# A nanobody against bacteriohemerythrin

The target is bacteriohemerythrin from Gammaproteobacteria.

Target sequence: MANLIPWSDDYAIGVDEVDQQHKYLFDLINEVLQSNEDEKLKSSLLKLYRYTREHFRAEEALMERAGYPQYEQHKEMHNLLILKLNDSSTETMNNPSRRDALDEFLTSWLVKHILEKDMDIGRFMQENKSASERV

Starting nanobody, numbered sequentially along the chain: QVQLQESGGGLVQPGGSLRLSCAASGLTFSDYLASWYRQAPGKERELVATTSSLGYLTQYADSVKGRFTISRDNAKNTVSLQMNSLKPEDTAVYYCNLDPLYPSSGGNYWGQGTQVTVSS

The two are predicted to dock like this:
Amino acid sequence: MANLIPWSDDYAIGVDEVDQQHKYLFDLINEVLQSNEDEKLKSSLLKLYRYTREHFRAEEALMERAGYPQYEQHKEMHNLLILKLNDSSTETMNNPSRRDALDEFLTSWLVKHILEKDMDIGRFMQENKSASERV
Amino acid sequence: QVQLQESGGGLVQPGGSLRLSCAASGLTFSDYLASWYRQAPGKERELVATTSSLGYLTQYADSVKGRFTISRDNAKNTVSLQMNSLKPEDTAVYYCNLDPLYPSSGGNYWGQGTQVTVSS
Repeated sequence: MANLIPWSDDYAIGVDEVDQQHKYLFDLINEVLQSNEDEKLKSSLLKLYRYTREHFRAEEALMERAGYPQYEQHKEMHNLLILKLNDSSTETMNNPSRRDALDEFLTSWLVKHILEKDMDIGRFMQENKSASERV
Repeated sequence: QVQLQESGGGLVQPGGSLRLSCAASGLTFSDYLASWYRQAPGKERELVATTSSLGYLTQYADSVKGRFTISRDNAKNTVSLQMNSLKPEDTAVYYCNLDPLYPSSGGNYWGQGTQVTVSS
């Protein structure tokens, strides 16, 4: 059984909209990690999947507007993570013994993308912040 | 122990077709996303197509949408790329890639590559 992943302000990348979305993503990930019955797990996974897609789209729009140099590479990472989330969710719903593998995906890869790869976006935005963002 | 065997590359005229295949052994194939990447001389490797572990979802680079079709056969541990309406800009070494769903499933594995050349 995986432990919860509490949000820390150290995880903020410095972009308010993205940081609020990341906080909510952690809430959804923790809801899945706490789900101990099939109906709760299914509903929690559906919410996580939908919001992860929404968040990735919003982050991609932000990167494109800002001229983020690694936009295409980061978008490819998002696409692969969405496929992995779908597969791990489907495998677990079809075979409950795969639950530990789902939890491993969430805690090792999805969370690490948020903490490590999205921080690079935050650094870029701070170094290239326009006057319009501060106003 | 893990082995990836690619086949199907070659020389073809513009507008022609090729089918790439990659056979895998030494792993649980259904624990992996399967992808084709390509790398042209002097360029970075780029993702061409990906198929989900059961084959129900696919993603394609914009440059190949509508022309290329990825598919997998988990019973035979193979992933294939049907390439139609080939263009000179599709010329590259094509690599099979298996990307694990979970850290404990194993490593990220690459084939040695197969050359595709589209030339008149």

All structures and changes in binding described here are computed predictions, and none has been checked by measurement.

## Positions 102, 57 and 31 in the binding loops

The first mutant, Y to T at position 102 in CDR3, is a poorer predicted binder than the starting design. The binder's Y102 lies against target S88, A101 and F105. Threonine keeps A101 and F105 and adds a hydrogen bond to target E104, but it no longer reaches S88, and the binder's P100 loses touch with target W109. The new bond apparently cannot replace the broad surface of the ring. The starting design remains the parent, the running best from which each mutant is made.

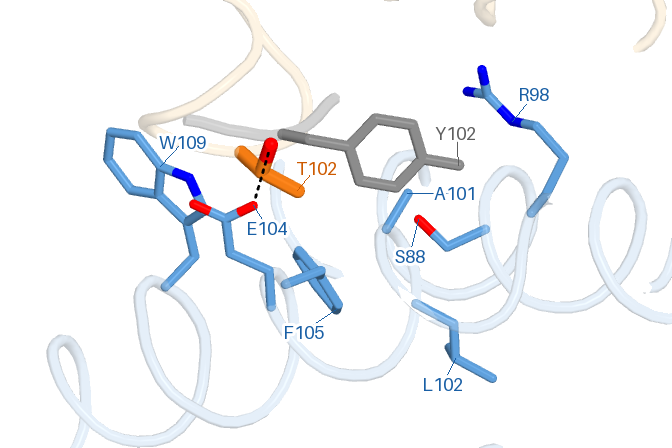
Y to T at position 102 near target S88, A101, E104 and F105, with the old side chain gray, the new one orange and target residues blue. Each close-up shows one of several predicted models, with close polar atoms joined by dashes; only those that persist from model to model count as bonds in the text.

L to G at position 57 in CDR2 is favored by the calculation. Leucine rests on target L83 and N86, whereas glycine only grazes L83, and the binder's L101 also loses its contact with target K84. These losses do not explain the gain, though glycine may let the loop adopt a more comfortable backbone shape. This mutant becomes the parent.

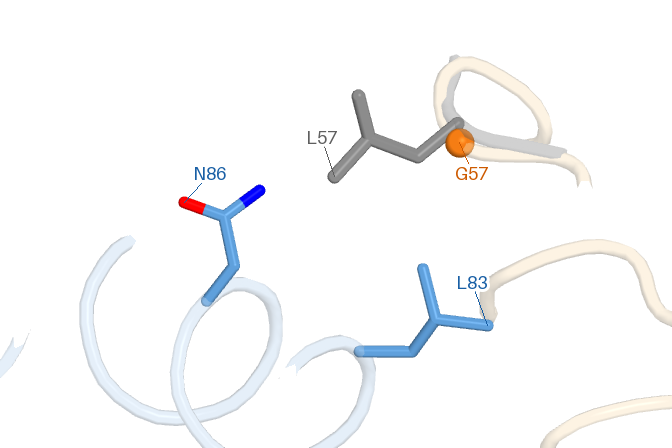
L to G at position 57, beside target L83 and N86.

Swapping D to G at position 31 in CDR1 leaves predicted binding about the same. The salt bridge to R98, in a target loop, disappears, and glycine makes no lasting contact. Elsewhere, binder L101 regains target K84 and binder Y102 forms a hydrogen bond to target E91, while binder L33 loses target L80. Either these shifts compensate or the salt bridge is worth little, as is common for charge pairs exposed to water. The parent keeps D31.

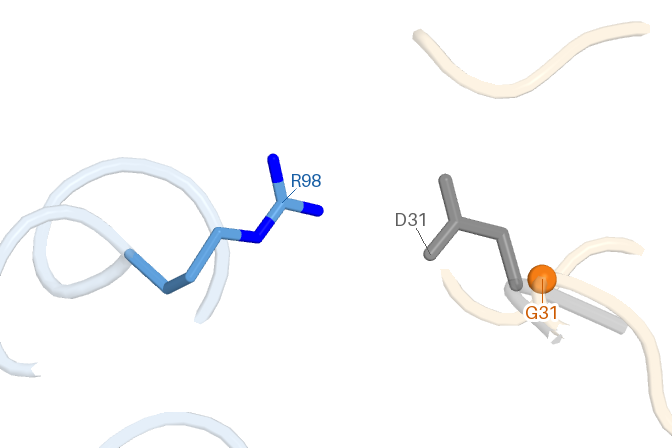
D to G at position 31, with target R98.

Y to I at position 102 is computed to be unfavorable. Like threonine, isoleucine touches target A101, E104 and F105 but misses S88. Since a polar and a nonpolar side chain both fall short, the reach or flat shape of tyrosine seems to matter more than polarity. The swap is dropped.

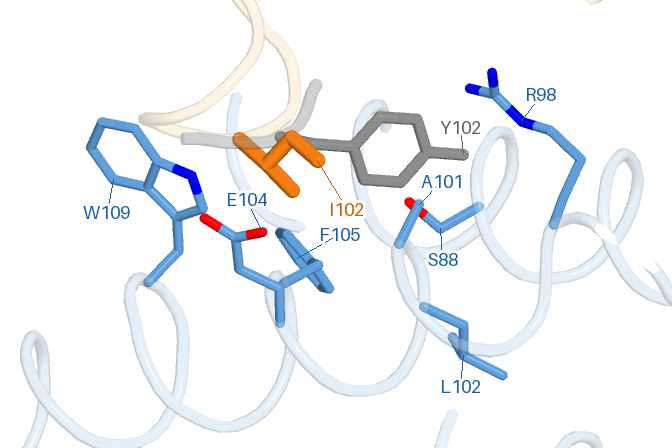
Y to I at position 102, among target S88, A101, E104 and F105.

## The patch at target L80, L83 and K84, and the middle of CDR3

The calculation strongly disfavors L to H at position 33 in CDR1. In the parent, this leucine sits against target L80, L83 and K84, a helical patch where two leucines and the hydrocarbon stem of a lysine offer a greasy surface. The histidine mutant cannot be placed reliably on the target, so it has no contacts to interpret. A rigid, polar ring plausibly suits this patch badly, and L33 stays.

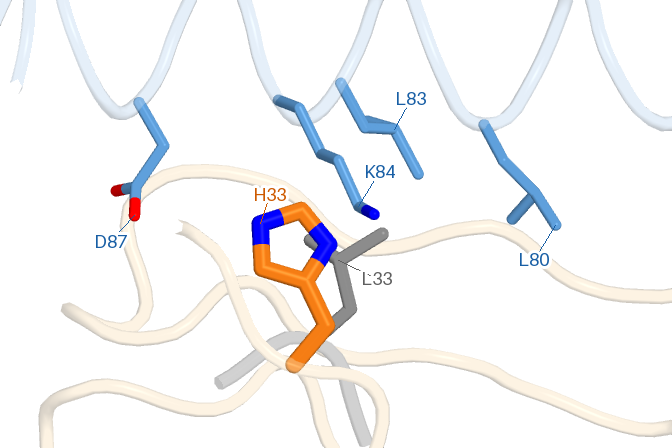
L to H at position 33, facing target L80, L83, K84 and D87.

With P to Y at position 100 in CDR3, the nanobody is a far poorer predicted binder. Proline makes a backbone hydrogen bond to target K84, while the tyrosine mutant has no dependable bound arrangement. Proline restricts backbone rotation, so it may hold CDR3 in the shape that presents this bond and the neighboring side chains. The parent is unchanged.

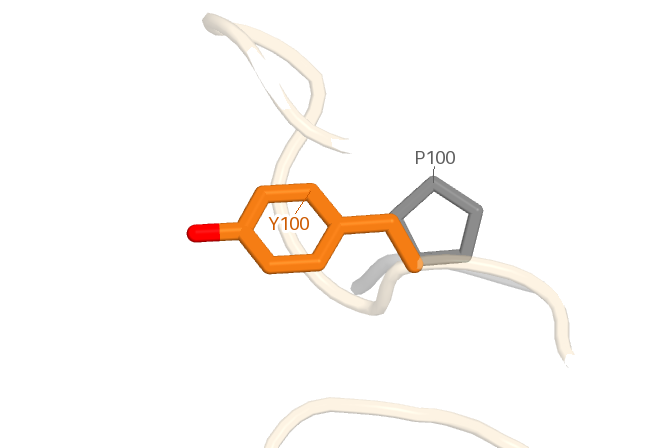
P to Y at position 100, with no target residue near enough to be drawn.

Y to L at position 102 is strongly disfavored by the calculation and is discarded. Leucine keeps target A101 and F105 but, like the other replacements, loses S88. Binder L101 picks up target K84, yet binder S104 loses its backbone hydrogen bond to target E104. That disturbance farther along the loop may be why leucine fares worse than threonine or isoleucine.

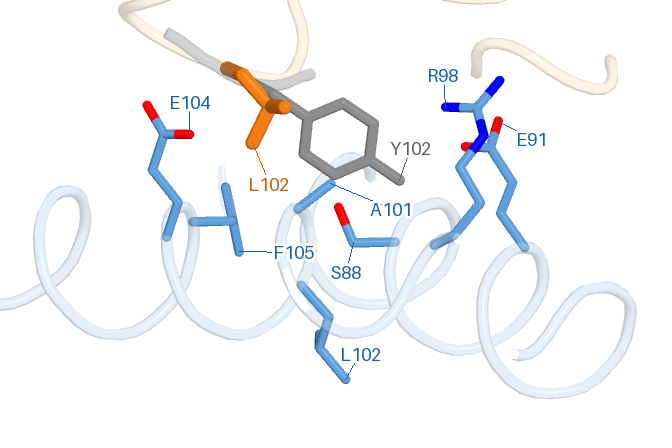
Y to L at position 102, near target S88, A101, E104 and F105.

Next door, P to Y at position 103 gives a poorer predicted binder. The parent's proline fits against target E104 and S108. Tyrosine gives up both to lean on target W109, and binder L101 regains K84. An aromatic contact with tryptophan can be useful, but here it seems not to repay the loss of proline's fit and stiffness. P103 is retained.

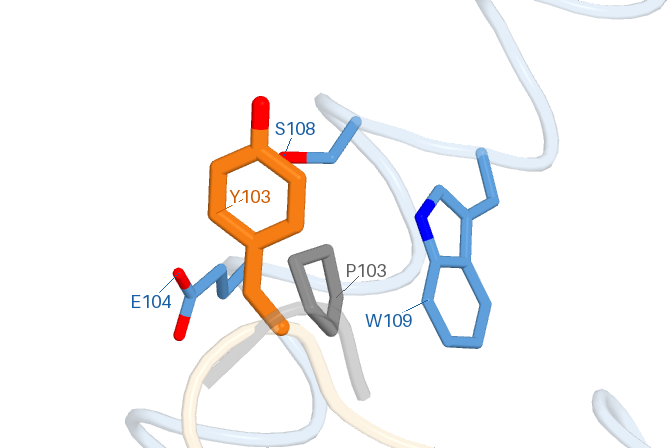
P to Y at position 103, with target E104, S108 and W109.

L to R at position 33 is computed to be very unfavorable. Leucine's contacts with target L80, L83 and K84 give way to a complex too uncertain to read. Arginine would bring a long, positively charged side chain onto a largely nonpolar patch beside the positive K84, which is a likely source of trouble. The swap is not kept.

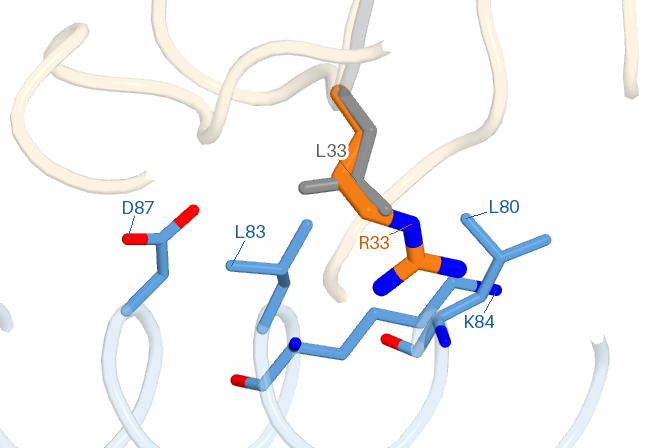
L to R at position 33, with the mutant laid onto the parent's pose near target L80, L83, K84 and D87.

The opposite charge, L to E at position 33, also makes a much poorer predicted binder. Glutamate could in principle pair with target K84, but no trustworthy binding mode emerges. With both charges disfavored, the likelier problem is the cost of stripping water from a charged group where leucine meets target L80 and L83. The parent keeps its leucine.

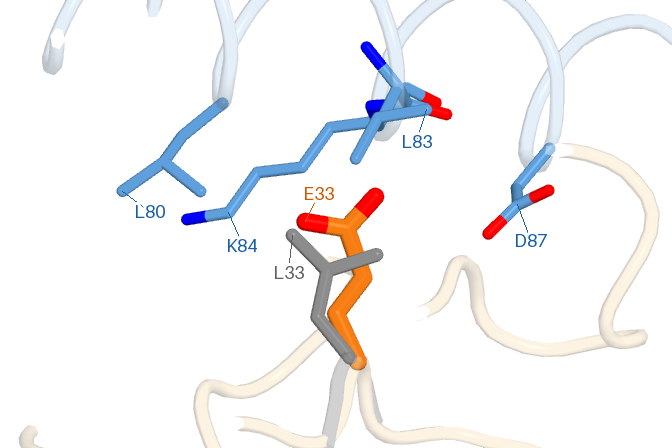
L to E at position 33, with the mutant superposed on the parent's pose beside target L80, L83, K84 and D87.

## Around target D87 and E104

Y to N at position 56 in CDR2 is computed to be favorable. Tyrosine has no persistent contact with the target, and asparagine only brushes target D87. So faint a contact hardly accounts for the result. Asparagine tolerates unusual backbone angles and may suit the turn beside the binder's G57. The new parent carries both N56 and G57.

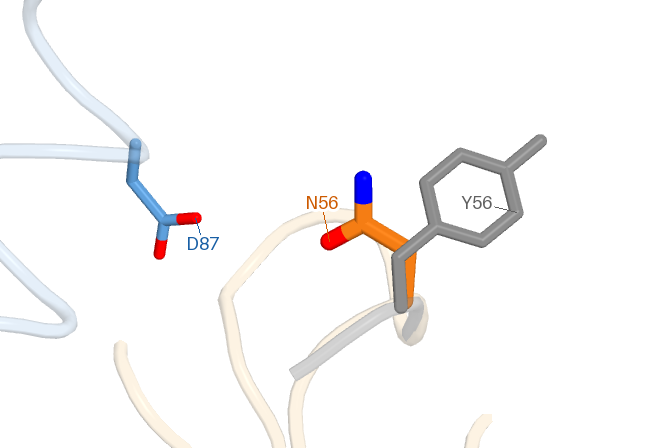
Y to N at position 56, near target D87.

On this parent, L to R at position 33 is again strongly disfavored by the calculation and set aside. Where leucine meets target L80, L83 and K84, arginine once more leaves the placement of the nanobody unresolved. The change in CDR2 does not appear to relieve the need for a nonpolar residue here.

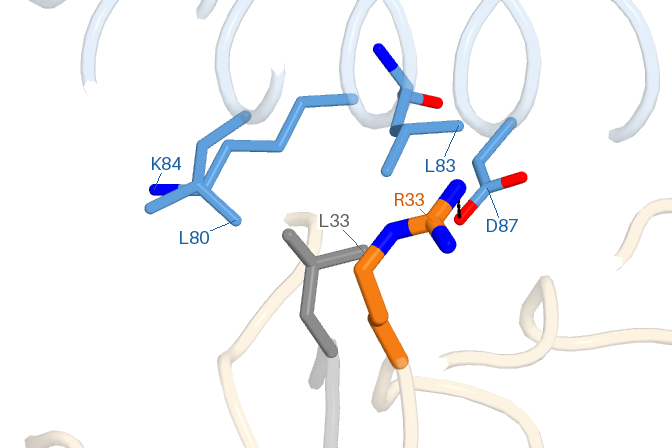
L to R at position 33, shown with target L80, L83, K84 and D87.

The calculation is essentially indifferent to S to N at position 52 in CDR2. Serine skims target L83 and D87, while asparagine presses against D87 and forms a hydrogen bond to it. The binder's S53 already bonds to that aspartate, and another polar partner may recover only what it pays to leave water. S52 stays.

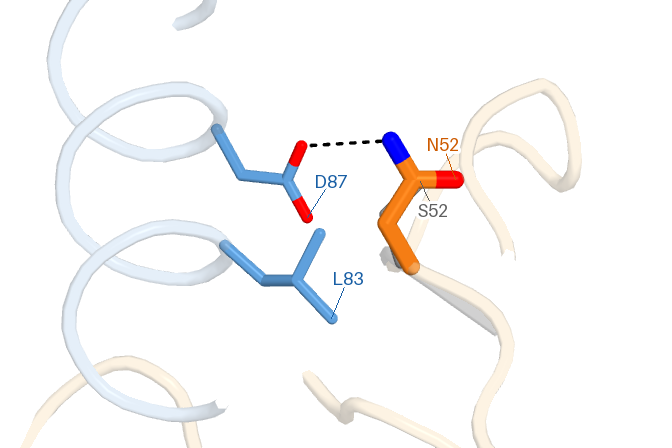
S to N at position 52, beside target L83 and D87.

S to W at position 104 in CDR3 yields a far poorer predicted binder. The binder's serine bonds to target E104 through both its backbone and its side chain, and with tryptophan no reliable complex is obtained. The bulky ring removes the hydroxyl and probably crowds a spot where the loop runs close to the target helix. The swap is rejected.

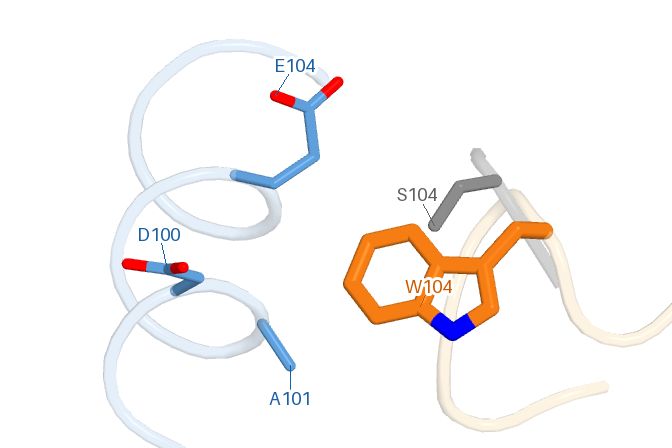
S to W at position 104, near target D100, A101 and E104.

L to F at position 54 in CDR2 is computed to be roughly neutral. Leucine makes glancing contact with target D87 and T90, and phenylalanine settles against target E91 instead. These polar neighbors seem to offer little reward for extra hydrophobic surface, and the parent keeps L54.

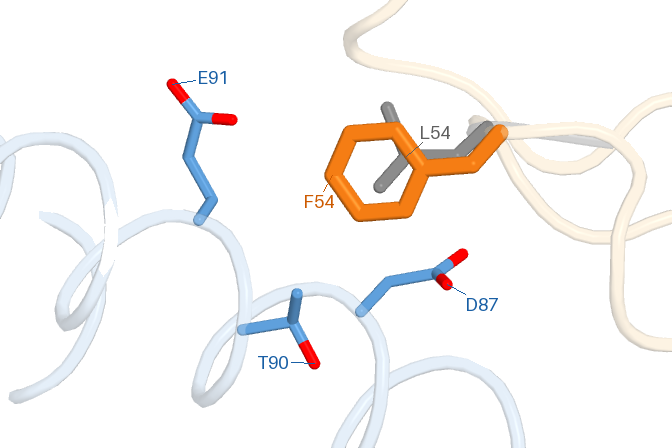
L to F at position 54, with target D87, T90 and E91.

## CDR3 and CDR1 on either side of target K84

P to V at position 100 is computed to be highly unfavorable and is not carried forward. The parent's backbone bond to target K84 cannot be assessed in the mutant, whose position on the target is uncertain. Valine is close to proline in size, so tyrosine's bulk is unlikely to be the whole story at this site. Both results fit a need for proline's backbone constraint.

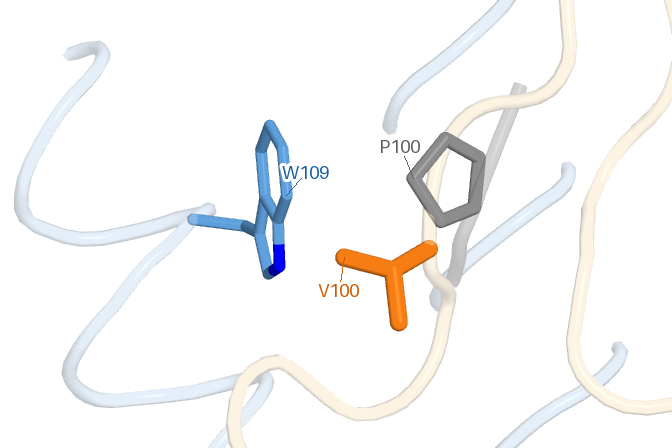
P to V at position 100, near target W109.

The mutant with L to I at position 101 in CDR3 is a better predicted binder. In the parent, leucine lies against target D87. Isoleucine keeps that contact, adds target K84 and makes a backbone hydrogen bond to target W109, although binder Y102 loses target F105 and binder P103 loses target S108. Moving the branch point nearer the backbone appears to reseat the loop. The K84 contact also appears in mutants that do not improve, so it is probably not the sole cause. This mutant becomes the parent.

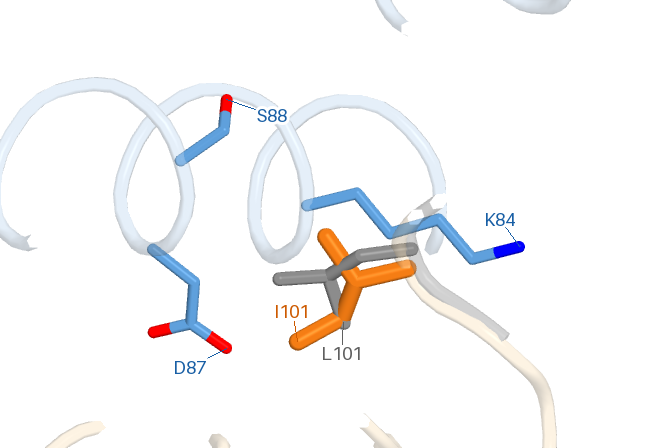
L to I at position 101, with target K84, D87 and S88.

L to Q at position 33 is heavily disfavored by the calculation. Glutamine stays against target L80 and K84 and forms a hydrogen bond to the backbone of L80, but it loses leucine's contact with L83. Even an uncharged polar group with a bonding partner seems a poor substitute for nonpolar contact across the patch. The parent stands.

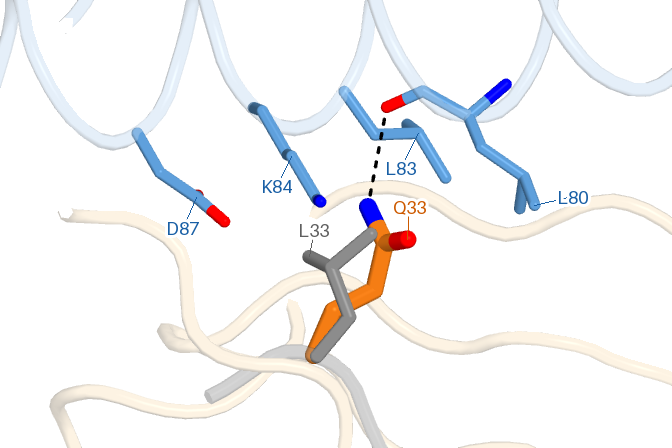
L to Q at position 33, facing target L80, L83, K84 and D87.

## The complex as a whole

The best design combines L to G at position 57, Y to N at position 56 and L to I at position 101. It is a far better predicted binder than the starting nanobody, and its interface is modelled with confidence.

Final sequence: QVQLQESGGGLVQPGGSLRLSCAASGLTFSDYLASWYRQAPGKERELVATTSSLGNGTQYADSVKGRFTISRDNAKNTVSLQMNSLKPEDTAVYYCNLDPIYPSSGGNYWGQGTQVTVSS

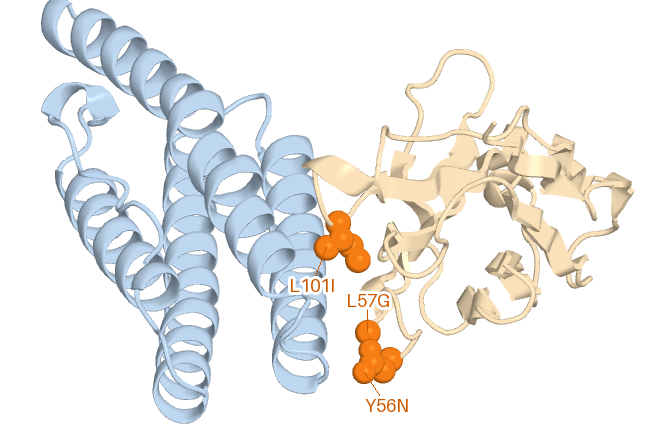
The final complex, with the target pale blue, the binder pale orange and the side chains that differ from the start as orange spheres.

## What this target wants from a binder

The predictions favor nonpolar cover for the target's L80, L83 and the stem of K84. Binder L33 provides it, and every polar or charged replacement tried is strongly disfavored. Binder T50 and Q59 also touch this patch, and framework L47 meets target E76, though these positions are untested.

In CDR3, the predictions favor proline at 100 and 103, isoleucine over leucine at 101, tyrosine at 102 to reach target S88 and A101, and a small serine at 104 to bond with target E104. The modelled interface also holds an untested salt bridge from binder D99 to target K84 and untested hydrogen bonds from binder S53 to target D87.

In CDR2, the predictions favor asparagine at 56 and glycine at 57, although neither makes much contact. An extra hydrogen bond at 52 or a larger ring at 54 brings no clear computed gain, and the salt bridge from binder D31 to target R98 looks dispensable. The changes the predictions weigh against are polarity at 33, loss of either CDR3 proline, a smaller nonaromatic residue at 102 and bulk at 104.